# Reshaping a nanobody against a GntR family regulator

The starting design is a 112-residue nanobody (VHH) that sits on a GntR family transcriptional regulator from Actinomycetes, mainly through its CDR2 and CDR3 loops. All structures and binding outcomes here are computer predictions, not measurements.

Target sequence: MFSESSPIFQQLAAQIANDIVAGTYPEGTAVPSASEYAIFYQMNPATAGKAVNVLVEQGVLFKKRGVGMFVSEGARELLSAQRHAAFRALFVEPLVREAHVLGIETEELARMIAAETESQSQNQDPSQSQTPHRNPTIEKEALS

Starting design: EVQLVESGGGLVQAGGSLRLSCVASGIIVSISSLAWYRQPPGNERDWVATIQIDSISYADSVKGRFTVSRDNAKNTLYLQMNSLEPEDTATYYCWDQFRKIWGQGTLVTVSS

Modelled complex:
Amino acid sequence: MFSESSPIFQQLAAQIANDIVAGTYPEGTAVPSASEYAIFYQMNPATAGKAVNVLVEQGVLFKKRGVGMFVSEGARELLSAQRHAAFRALFVEPLVREAHVLGIETEELARMIAAETESQSQNQDPSQSQTPHRNPTIEKEALS
Amino acid sequence: EVQLVESGGGLVQAGGSLRLSCVASGIIVSISSLAWYRQPPGNERDWVATIQIDSISYADSVKGRFTVSRDNAKNTLYLQMNSLEPEDTATYYCWDQFRKIWGQGTLVTVSS
């Protein structure tokens, strides 16, 4: 699940962000606590806390005092905008660079992209949808 | 092989009460992050409440009327629903936040 190539707290923060972008944790809803992440992934609680704090500092999560951690209003848009801004550098530039190396002309590359888009649409079944889009609220209570 | 099985749904008059159960296997409810969602007919699933190790939270629309609790001996999550309104009509689902596993749902119909 987690690799040795980068700090675990960064990898966890990325997973939480992915879940938010995917709609698994809707805006206004509670995310698992740092301790719950630590238990589930069998990681140091301080590491889990650091991952959560990264997202708080980015404005993706916020803490309701005495209640818990919640997904910020606008978090999906913020994360999606960051991913969109990085999309060209992370995916398009390497694609075009390799196409140039292989002698694939721009028109043929465009046809390959169109064909792949159609292929993925035709192979996609109605899949398990993400969690509902409502924004829940967490209220902290003693658990028995 | 986590399984969540909801029960306790049915037809109830407005103002009435119901208690839903979610029996879990393959996980320990007392240390799990679980939630209740509901799907009104023809609509998307809406969050109702979440129970975590140290906290319980509720959607504003149900706060004060619905209560989440656990029975650790039976490994069961409950949703006590009071002062039911026709707008509470939905299929209610139990959900595991980490494993992203849904139960099959139990239908609650509130008649006016």
């Amino acid at each position: 699940m987690f690799s040795e190539s980068s700090p675990i707290f960064q990898q966890l923060a990325a997973q939480i962000a992915n879940d938010i972008v995917a709609g698994t944790y809707p805006e206004g809803t509670a995310v698992p606590s740092a301790s719950e992440y630590a238990i589930f992934y069998q990681m140091n609680p301080a590491t889990a806390g650091k991952a959560v704090n990264v997202l708080v500092e980015q404005g993706v999560l916020f803490k309701k005092r005495g209640v818990g951690m919640f997904v910020s209003e606008g978090a999906r848009e913020l994360l999606s905008a960051q991913r969109h801004a990085a999309f060209r550098a992370l995916f398009v530039e390497p694609l075009v660079r390799e196409a140039h190396v292989l002698g694939i002309e721009t028109e043929e590359l465009a046809r390959m992209i169109a064909a792949e888009t159609e292929s993925q649409s035709q192979n996609q079944d109605p899949s398990q949808s993400q969690t509902p889009h409502r924004n829940p609220t967490i209220e902290k209570e003693a658990l028995s | 092989e986590v399984q969540l099985v909801e029960s306790g749904g049915g037809l109830v008059q407005a103002g009435g009460s119901l208690r839903l159960s979610c029996v879990a296997s393959g996980i320990i409810v007392s240390i799990s992050s679980l939630a209740w969602y509901r799907q009104p007919p023809g609509n998307e699933r809406d969050w109702v409440a979440t129970i975590q190790i140290d906290s319980i939270s509720y959607a504003d629309s149900v706060k004060g009327r619905f209560t989440v609790s656990r029975d650790n001996a039976k490994n069961t999550l409950y949703l006590q629903m009071n002062s039911l309104e026709p707008e509470d009509t939905a299929t209610y689902y139990c959900w595991d936040q980490f494993r992203k596993i849904w139960g099959q749902g139990t239908l609650v119909t509130v008649s006016s």

Numbering runs sequentially along each chain, without an antibody scheme. In the binder's CDR3, Phe98 lies against a patch formed by target Pro32, Glu36, Tyr37 and Phe40. Binder Trp95 rests on target Thr24 and Tyr25, Gln97 hydrogen-bonds to target Tyr25 and Ala30, and Lys100 forms a salt bridge with target Asp19. In CDR2, Gln52 hydrogen-bonds to the backbone of target Val31, and the backbone of Ile53 to target Glu36, which also bonds to Ser33 of CDR1.

Each variant is built on the baseline, the best design so far, and compared with it. Substitutions are always in the binder.

## 1. S55D

Ser55 in CDR2 only grazes target Val67. Evaluating S55D suggests poorer predicted binding, and the baseline stays.

The variant cannot be placed reliably on the target. One possible reason is that a new carboxylate beside binder Asp54 concentrates negative charge in the loop.

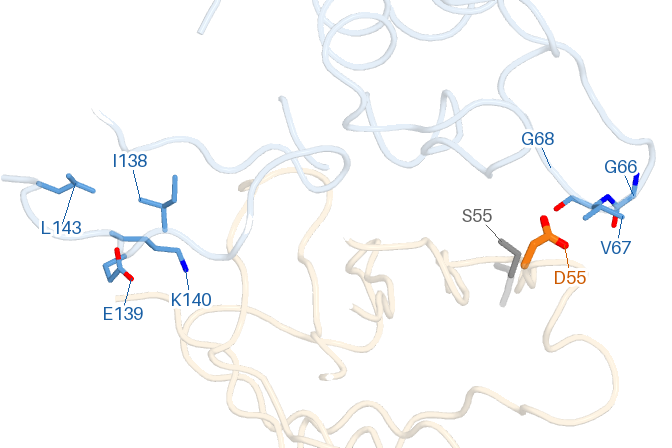
S55D, with the old side chain gray, the new one orange and target residues, including Gly66, Val67 and Gly68, blue. In every panel, a dashed line is a polar contact in that particular model; the text counts only contacts that most of the models share.

## 2. T50I + F98Y

Thr50 in CDR2 has no lasting target contact, while Phe98 covers target Pro32, Glu36, Tyr37 and Phe40. The pair leaves the binder's modelled hold looser and is dropped.

No dependable pose emerges. Tyrosine adds a hydroxyl that may be hard to accommodate on this largely nonpolar patch, but Ile50 could also be responsible.

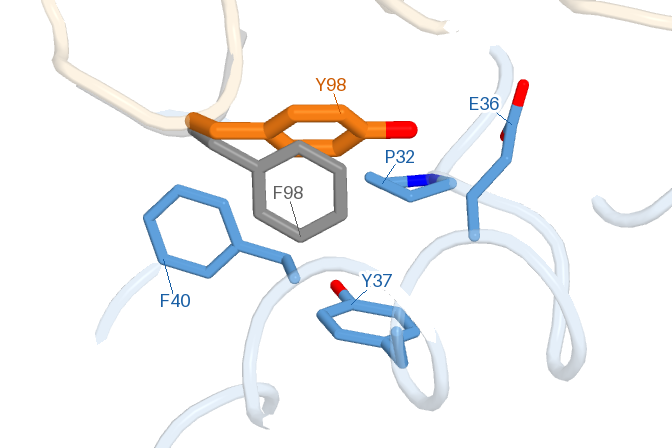
F98Y laid onto the earlier pose, beside target Pro32, Glu36, Tyr37 and Phe40.

## 3. S32A

Ser32 in CDR1 makes no consistent contact with the target. If S32A is made, the binder is expected to bind about equally well, so the baseline is unchanged.

The pose moves, but Ala32 finds no regular partner either. The hydroxyl seems to contribute little here.

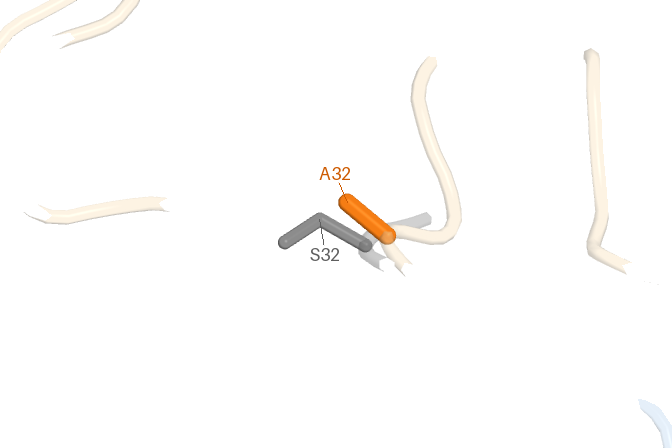
S32A, with no target residue near enough to draw.

## 4. I31D + I56V

Neither Ile31 in CDR1 nor Ile56 in CDR2 steadily touches the target. Predicted affinity following I31D + I56V turns out much higher, and this variant becomes the baseline.

The binder repositions, yet neither new residue makes a stable contact, so their contacts do not explain the gain. Trimming hydrophobic side chains may change how the loops sit, but the two effects cannot be separated.

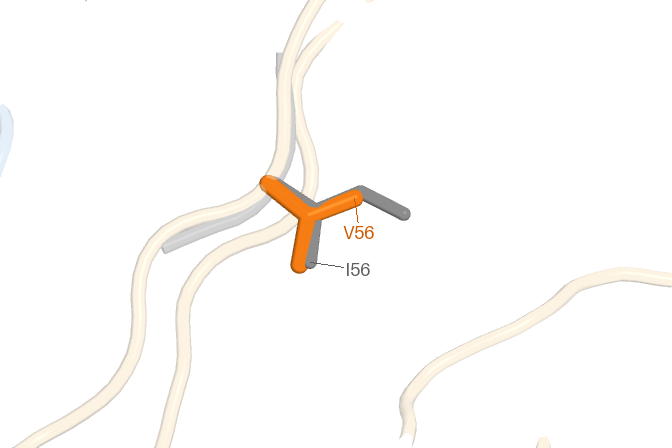
I56V, with the old binder laid onto the new pose and no target residue within drawing range.

## 5. Q52R + F98D

Binder Gln52 bonds to the backbone of target Val31 and leans on target Glu36, part of the patch under Phe98. Taken together, the substitutions appear to disfavor predicted binding strongly, and neither is kept.

The modelled placement becomes uncertain. Asp98 would put a negative charge near target Glu36 and give up nonpolar surface, while Arg52 may be too long to preserve the hydrogen bond.

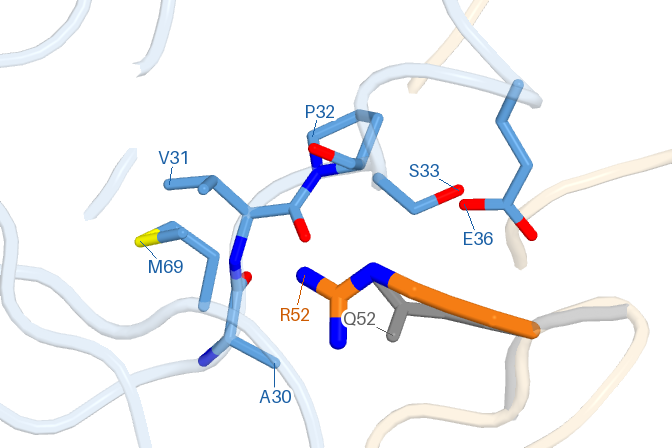
Q52R laid onto the earlier pose, with target residues including Val31, Pro32 and Glu36.

## 6. W95L

Trp95 in CDR3 rests on target Thr24 and Tyr25. Modelling W95L suggests much poorer binding, so tryptophan stays.

The variant has no well-defined pose. Leucine is still hydrophobic, which suggests that the size or shape of the indole matters, whether for covering the target or for supporting CDR3.

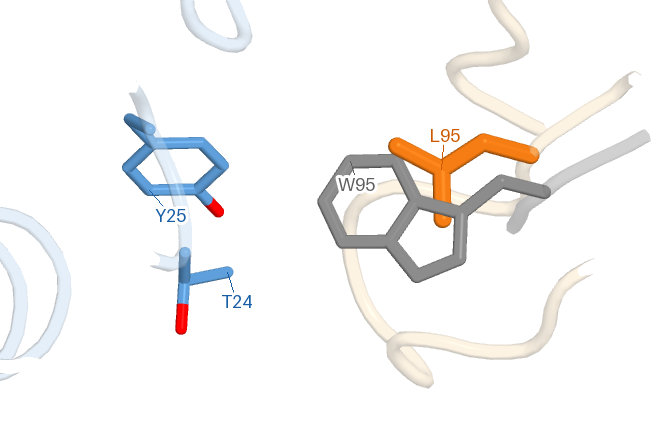
W95L beside target Thr24 and Tyr25.

## 7. S33E + S57G + F98N

In this baseline, binder Ser33 brushes target Pro32 and Glu36, Ser57 in CDR2 meets target Phe70, and Phe98 occupies its patch. The three substitutions leave the computed hold far looser and are discarded.

Without a trustworthy pose, the reasons are conjecture. Glu33 could repel target Glu36, Gly57 could make CDR2 more flexible, and Asn98 offers a polar amide to a mostly nonpolar surface.

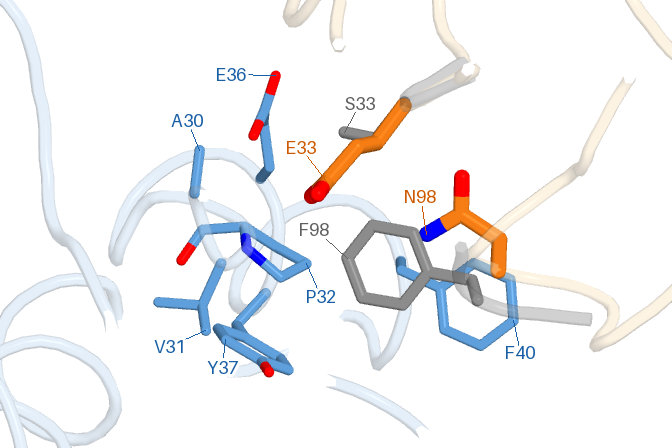
F98N and S33E laid onto the earlier pose, with target residues including Pro32, Glu36, Tyr37 and Phe40.

## 8. S57G + K100Y

Binder Ser57 touches target Phe70, and Lys100 in CDR3 pairs with target Asp19 while lying along Thr24. With both changes made, the binder is predicted to bind far worse, and the baseline stands.

No clear docking arrangement is found. Tyrosine cannot form the salt bridge, a plausible cost, although the glycine may contribute too.

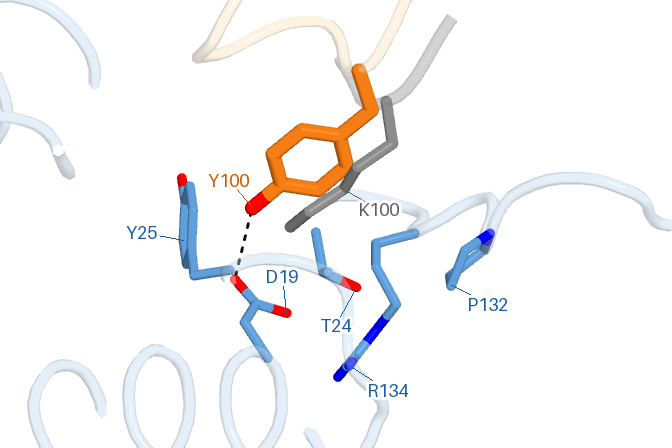
K100Y with target residues including Asp19, Thr24 and Tyr25.

## 9. S33T + S57T + K100P

Binder Ser33 lightly touches target Pro32 and Glu36, Ser57 meets target Phe70, and Lys100 engages target Asp19 and Thr24. Computed affinity after these substitutions turns out much lower, and none is retained.

The pose is unresolved. Proline removes the charge and restricts the CDR3 backbone, making it a natural suspect, but the branched threonines are not tested separately.

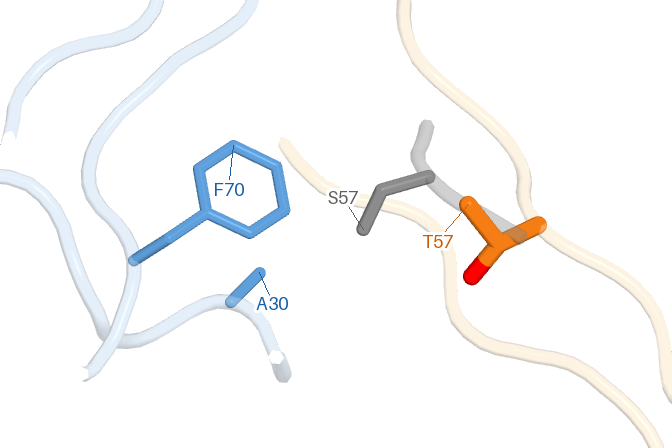
S57T beside target Ala30 and Phe70.

## 10. F98L

Binder Phe98 sits against target Pro32, Glu36, Tyr37 and Phe40. Taken on its own, F98L appears to favor predicted binding, and it joins the baseline.

Leu98 reaches the same residues from a shifted pose. Binder Ser33 now presses on target Pro32 and Ser55 on target Val67, while Trp95 loses its packing against target Thr24 and Tyr25. A smaller hydrophobic side chain probably covers the patch while letting CDR1 and CDR2 settle closer.

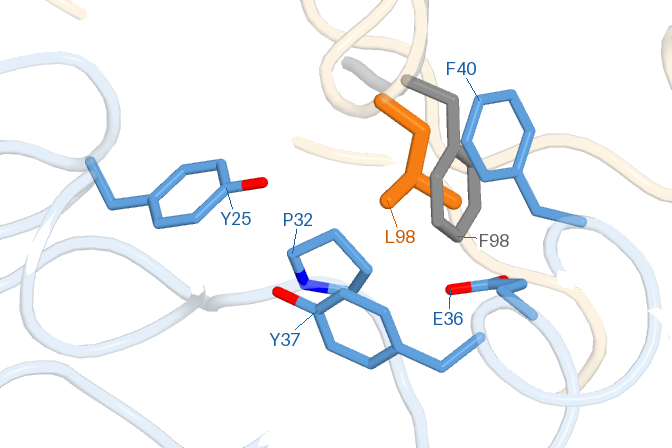
F98L among target Tyr25, Pro32, Glu36, Tyr37 and Phe40.

## 11. T50L + S55D + W95N

Binder Thr50 now rests on target Ala30, Ser55 touches target Val67 and bonds to its backbone, and Trp95 skims target Thr24, Gln130 and Pro132. Evaluating the combination suggests far poorer predicted binding, so it is set aside.

The binder has no reliable placement. Leu50 may crowd target Ala30, Asp55 again neighbors binder Asp54, and Asn95 removes a ring that may support CDR3.

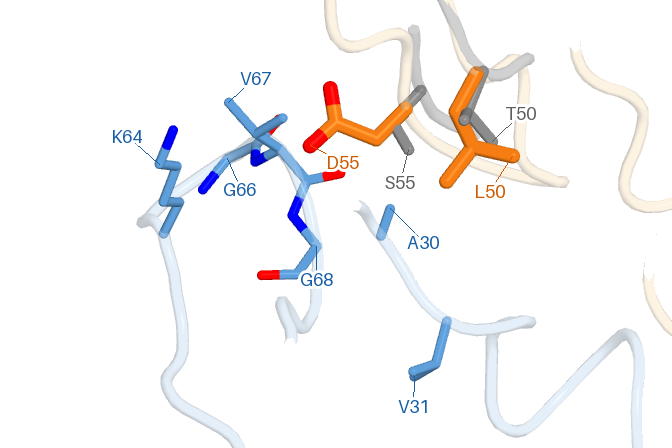
S55D and T50L laid onto the earlier pose, with target residues including Ala30, Val67 and Gly68.

## 12. S32A + D54R + S55D

Binder Ser32 grazes target Glu36, Asp54 in CDR2 has no regular partner, and Ser55 bonds to the backbone of target Val67. The substitutions leave the predicted hold tighter, and all three enter the baseline.

Asp55 lies against target Val67 and Gly68 without that hydrogen bond. Ala32 still only grazes target Glu36, Arg54 makes no lasting contact, and binder Ser33 and Gln52 lose hydrogen bonds to target Glu36. These contacts hardly explain the gain. Both earlier Asp55 variants kept Asp54, so arginine may help by balancing the loop's charge, though no variant isolates this.

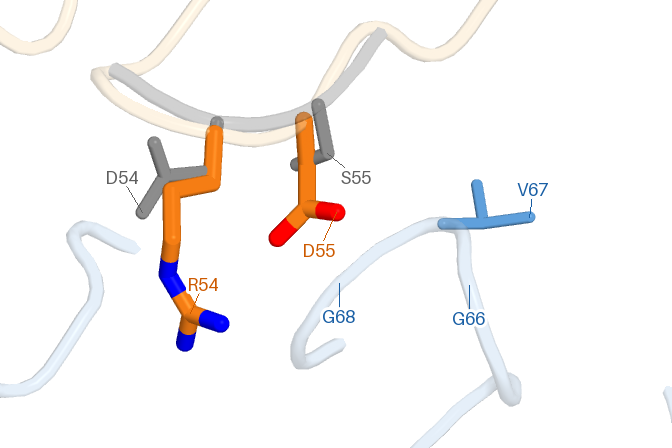
S55D and D54R with target Gly66, Val67 and Gly68.

## 13. I53L + D55E + L98I

Binder Ile53 contacts target Ser35 and Glu36, Asp55 meets target Val67 and Gly68, and Leu98 covers its patch. If all three are changed, the binder is expected to bind much worse, and the baseline is retained.

In the altered pose, Leu53 keeps its backbone bond to target Glu36 but leaves Ser35, and Glu55 only brushes target Gly66 and Val67. Ile98 keeps the same partners. Binder Ser33 regains its bond to target Glu36, while Gln97 loses its bond to target Ala30. Shape and length seem to matter even when chemical character is conserved.

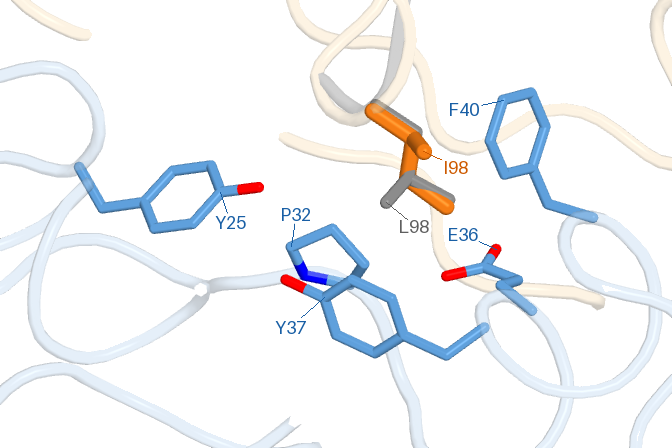
L98I among target Tyr25, Pro32, Glu36, Tyr37 and Phe40.

## 14. Q52F

Gln52 in CDR2 hydrogen-bonds to the backbone of target Val31 and leans on Glu36. Predicted affinity following Q52F turns out far lower, so glutamine stays.

Phe52 contacts target Glu36 and Ile39 but cannot make that bond. The binder moves, bringing its own Tyr37 and Trp47 onto target Thr29 and Ala30. Binder Asp31 loses the contact it has by now acquired with target Ile39, and binder Ser33 trades its packing for a hydrogen bond. The added nonpolar contact apparently cannot replace a well-placed amide.

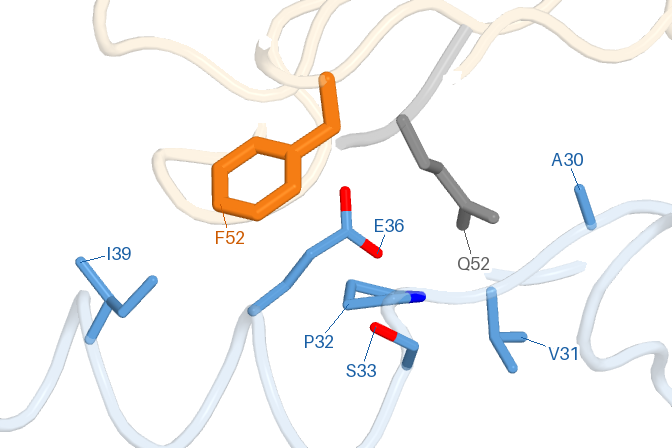
Q52F with target residues including Val31, Glu36 and Ile39.

## 15. D55S + L98F

Binder Asp55 lies on target Val67 and Gly68, and Leu98 on the patch around target Pro32. Taken as a pair, these returns to the starting residues appear to disfavor computed binding strongly and are not adopted.

The pose changes, and Ser55 scarcely reaches target Val67. Phe98 covers the same patch and binder Trp95 returns to target Thr24 and Tyr25, but binder Asp31 and Ser33 lose their packing. This roughly reverses variant 10, consistent with the larger ring tipping CDR1 and CDR2 away.

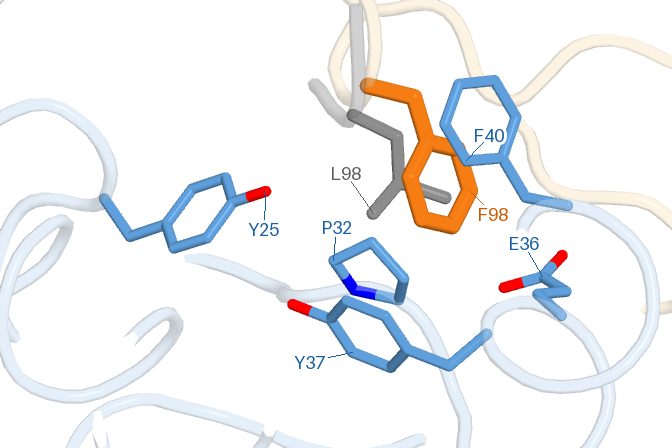
L98F among target Tyr25, Pro32, Glu36, Tyr37 and Phe40.

## 16. I53M

Ile53 in CDR2 fits against target Ser35 and Glu36, and its backbone bonds to the latter. Modelling I53M suggests much poorer binding, and isoleucine is kept.

Met53 holds no stable contact, so even the backbone bond goes. As the binder shifts, its Trp95 gains contact with target Thr24, while its Asp31 and Ser33 lose packing. Compact, branched isoleucine may seat the loop in a way flexible methionine cannot.

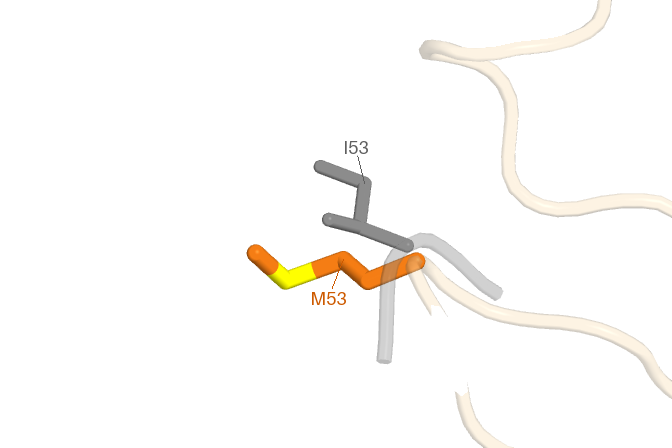
I53M, with the old binder laid onto the new pose and no target residue close enough to show.

## 17. T50M + Q97W

Binder Thr50 touches target Ala30. Gln97 in CDR3 lies against target Tyr25 and Pro32, bonding to Tyr25 and the Ala30 backbone. The pair leaves the modelled hold much looser and is rejected.

No convincing pose remains. Both replacements add bulk near target Ala30, and tryptophan is unlikely to reproduce glutamine's hydrogen-bond geometry.

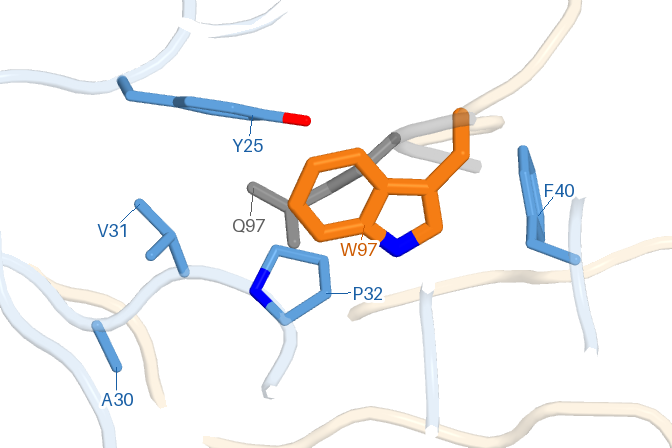
Q97W with target residues including Tyr25, Ala30 and Pro32.

## 18. V56P

Val56 in CDR2 makes only glancing contact with target Val67. If V56P is made, the binder is predicted to bind far worse, so valine remains.

Pro56 has no steady partner. Binder Ser33 gains a bond to target Glu36, but Gln97 loses its bonds to target Tyr25 and Ala30. Proline lacks a backbone NH and may distort CDR2 enough to disturb the interface at CDR3.

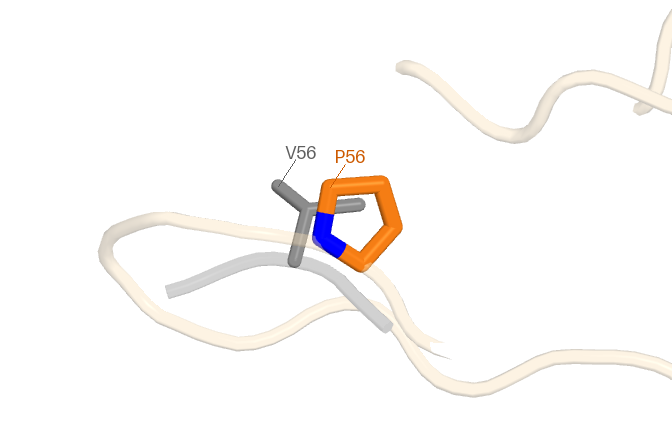
V56P, with no target residue near enough to appear.

## The resulting design

The best design is variant 12, which carries I31D + S32A + D54R + S55D + I56V + F98L and is predicted to bind far better than the start. Its interface is modelled with confidence.

Final sequence: EVQLVESGGGLVQAGGSLRLSCVASGIIVSDASLAWYRQPPGNERDWVATIQIRDVSYADSVKGRFTVSRDNAKNTLYLQMNSLEPEDTATYYCWDQLRKIWGQGTLVTVSS

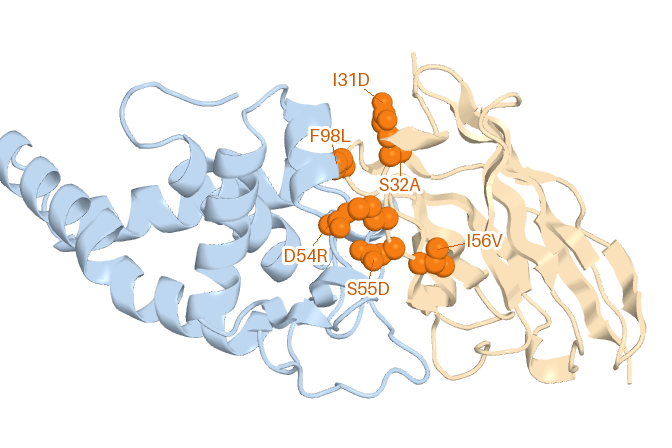
The whole final complex, with the target pale blue, the binder pale orange and side chains that differ from the start as orange spheres.

## What this target wants from a binder

The predictions favor a medium-sized hydrophobic residue at binder position 98, against target Pro32, Glu36, Tyr37 and Phe40. Leucine outperforms phenylalanine, and every combination with a polar residue there fares worse. Around it, they favor Gln52 and Gln97 for hydrogen bonds to the target backbone at Val31 and Ala30, Ile53 against target Ser35 and Glu36, and positively charged Lys100 opposite target Asp19. Single substitutions support Gln52 and Ile53, whereas the case for Gln97 and Lys100 rests on contacts and combined changes.

At the edges, the predictions favor binder Asp31 together with Val56, and Asp55 when accompanied by Arg54 and Ala32. Small polar residues remain at binder positions 33, 50 and 57. Trp95 is worth keeping despite its faint final contact.

The computed results argue against bulky replacements for the glutamines, methionine at 53 and proline at 56, and more tentatively against proline at 100 and adjacent acids at 54 and 55. Positions with little direct contact also deserve attention, since changing them can move predicted binding a long way in either direction.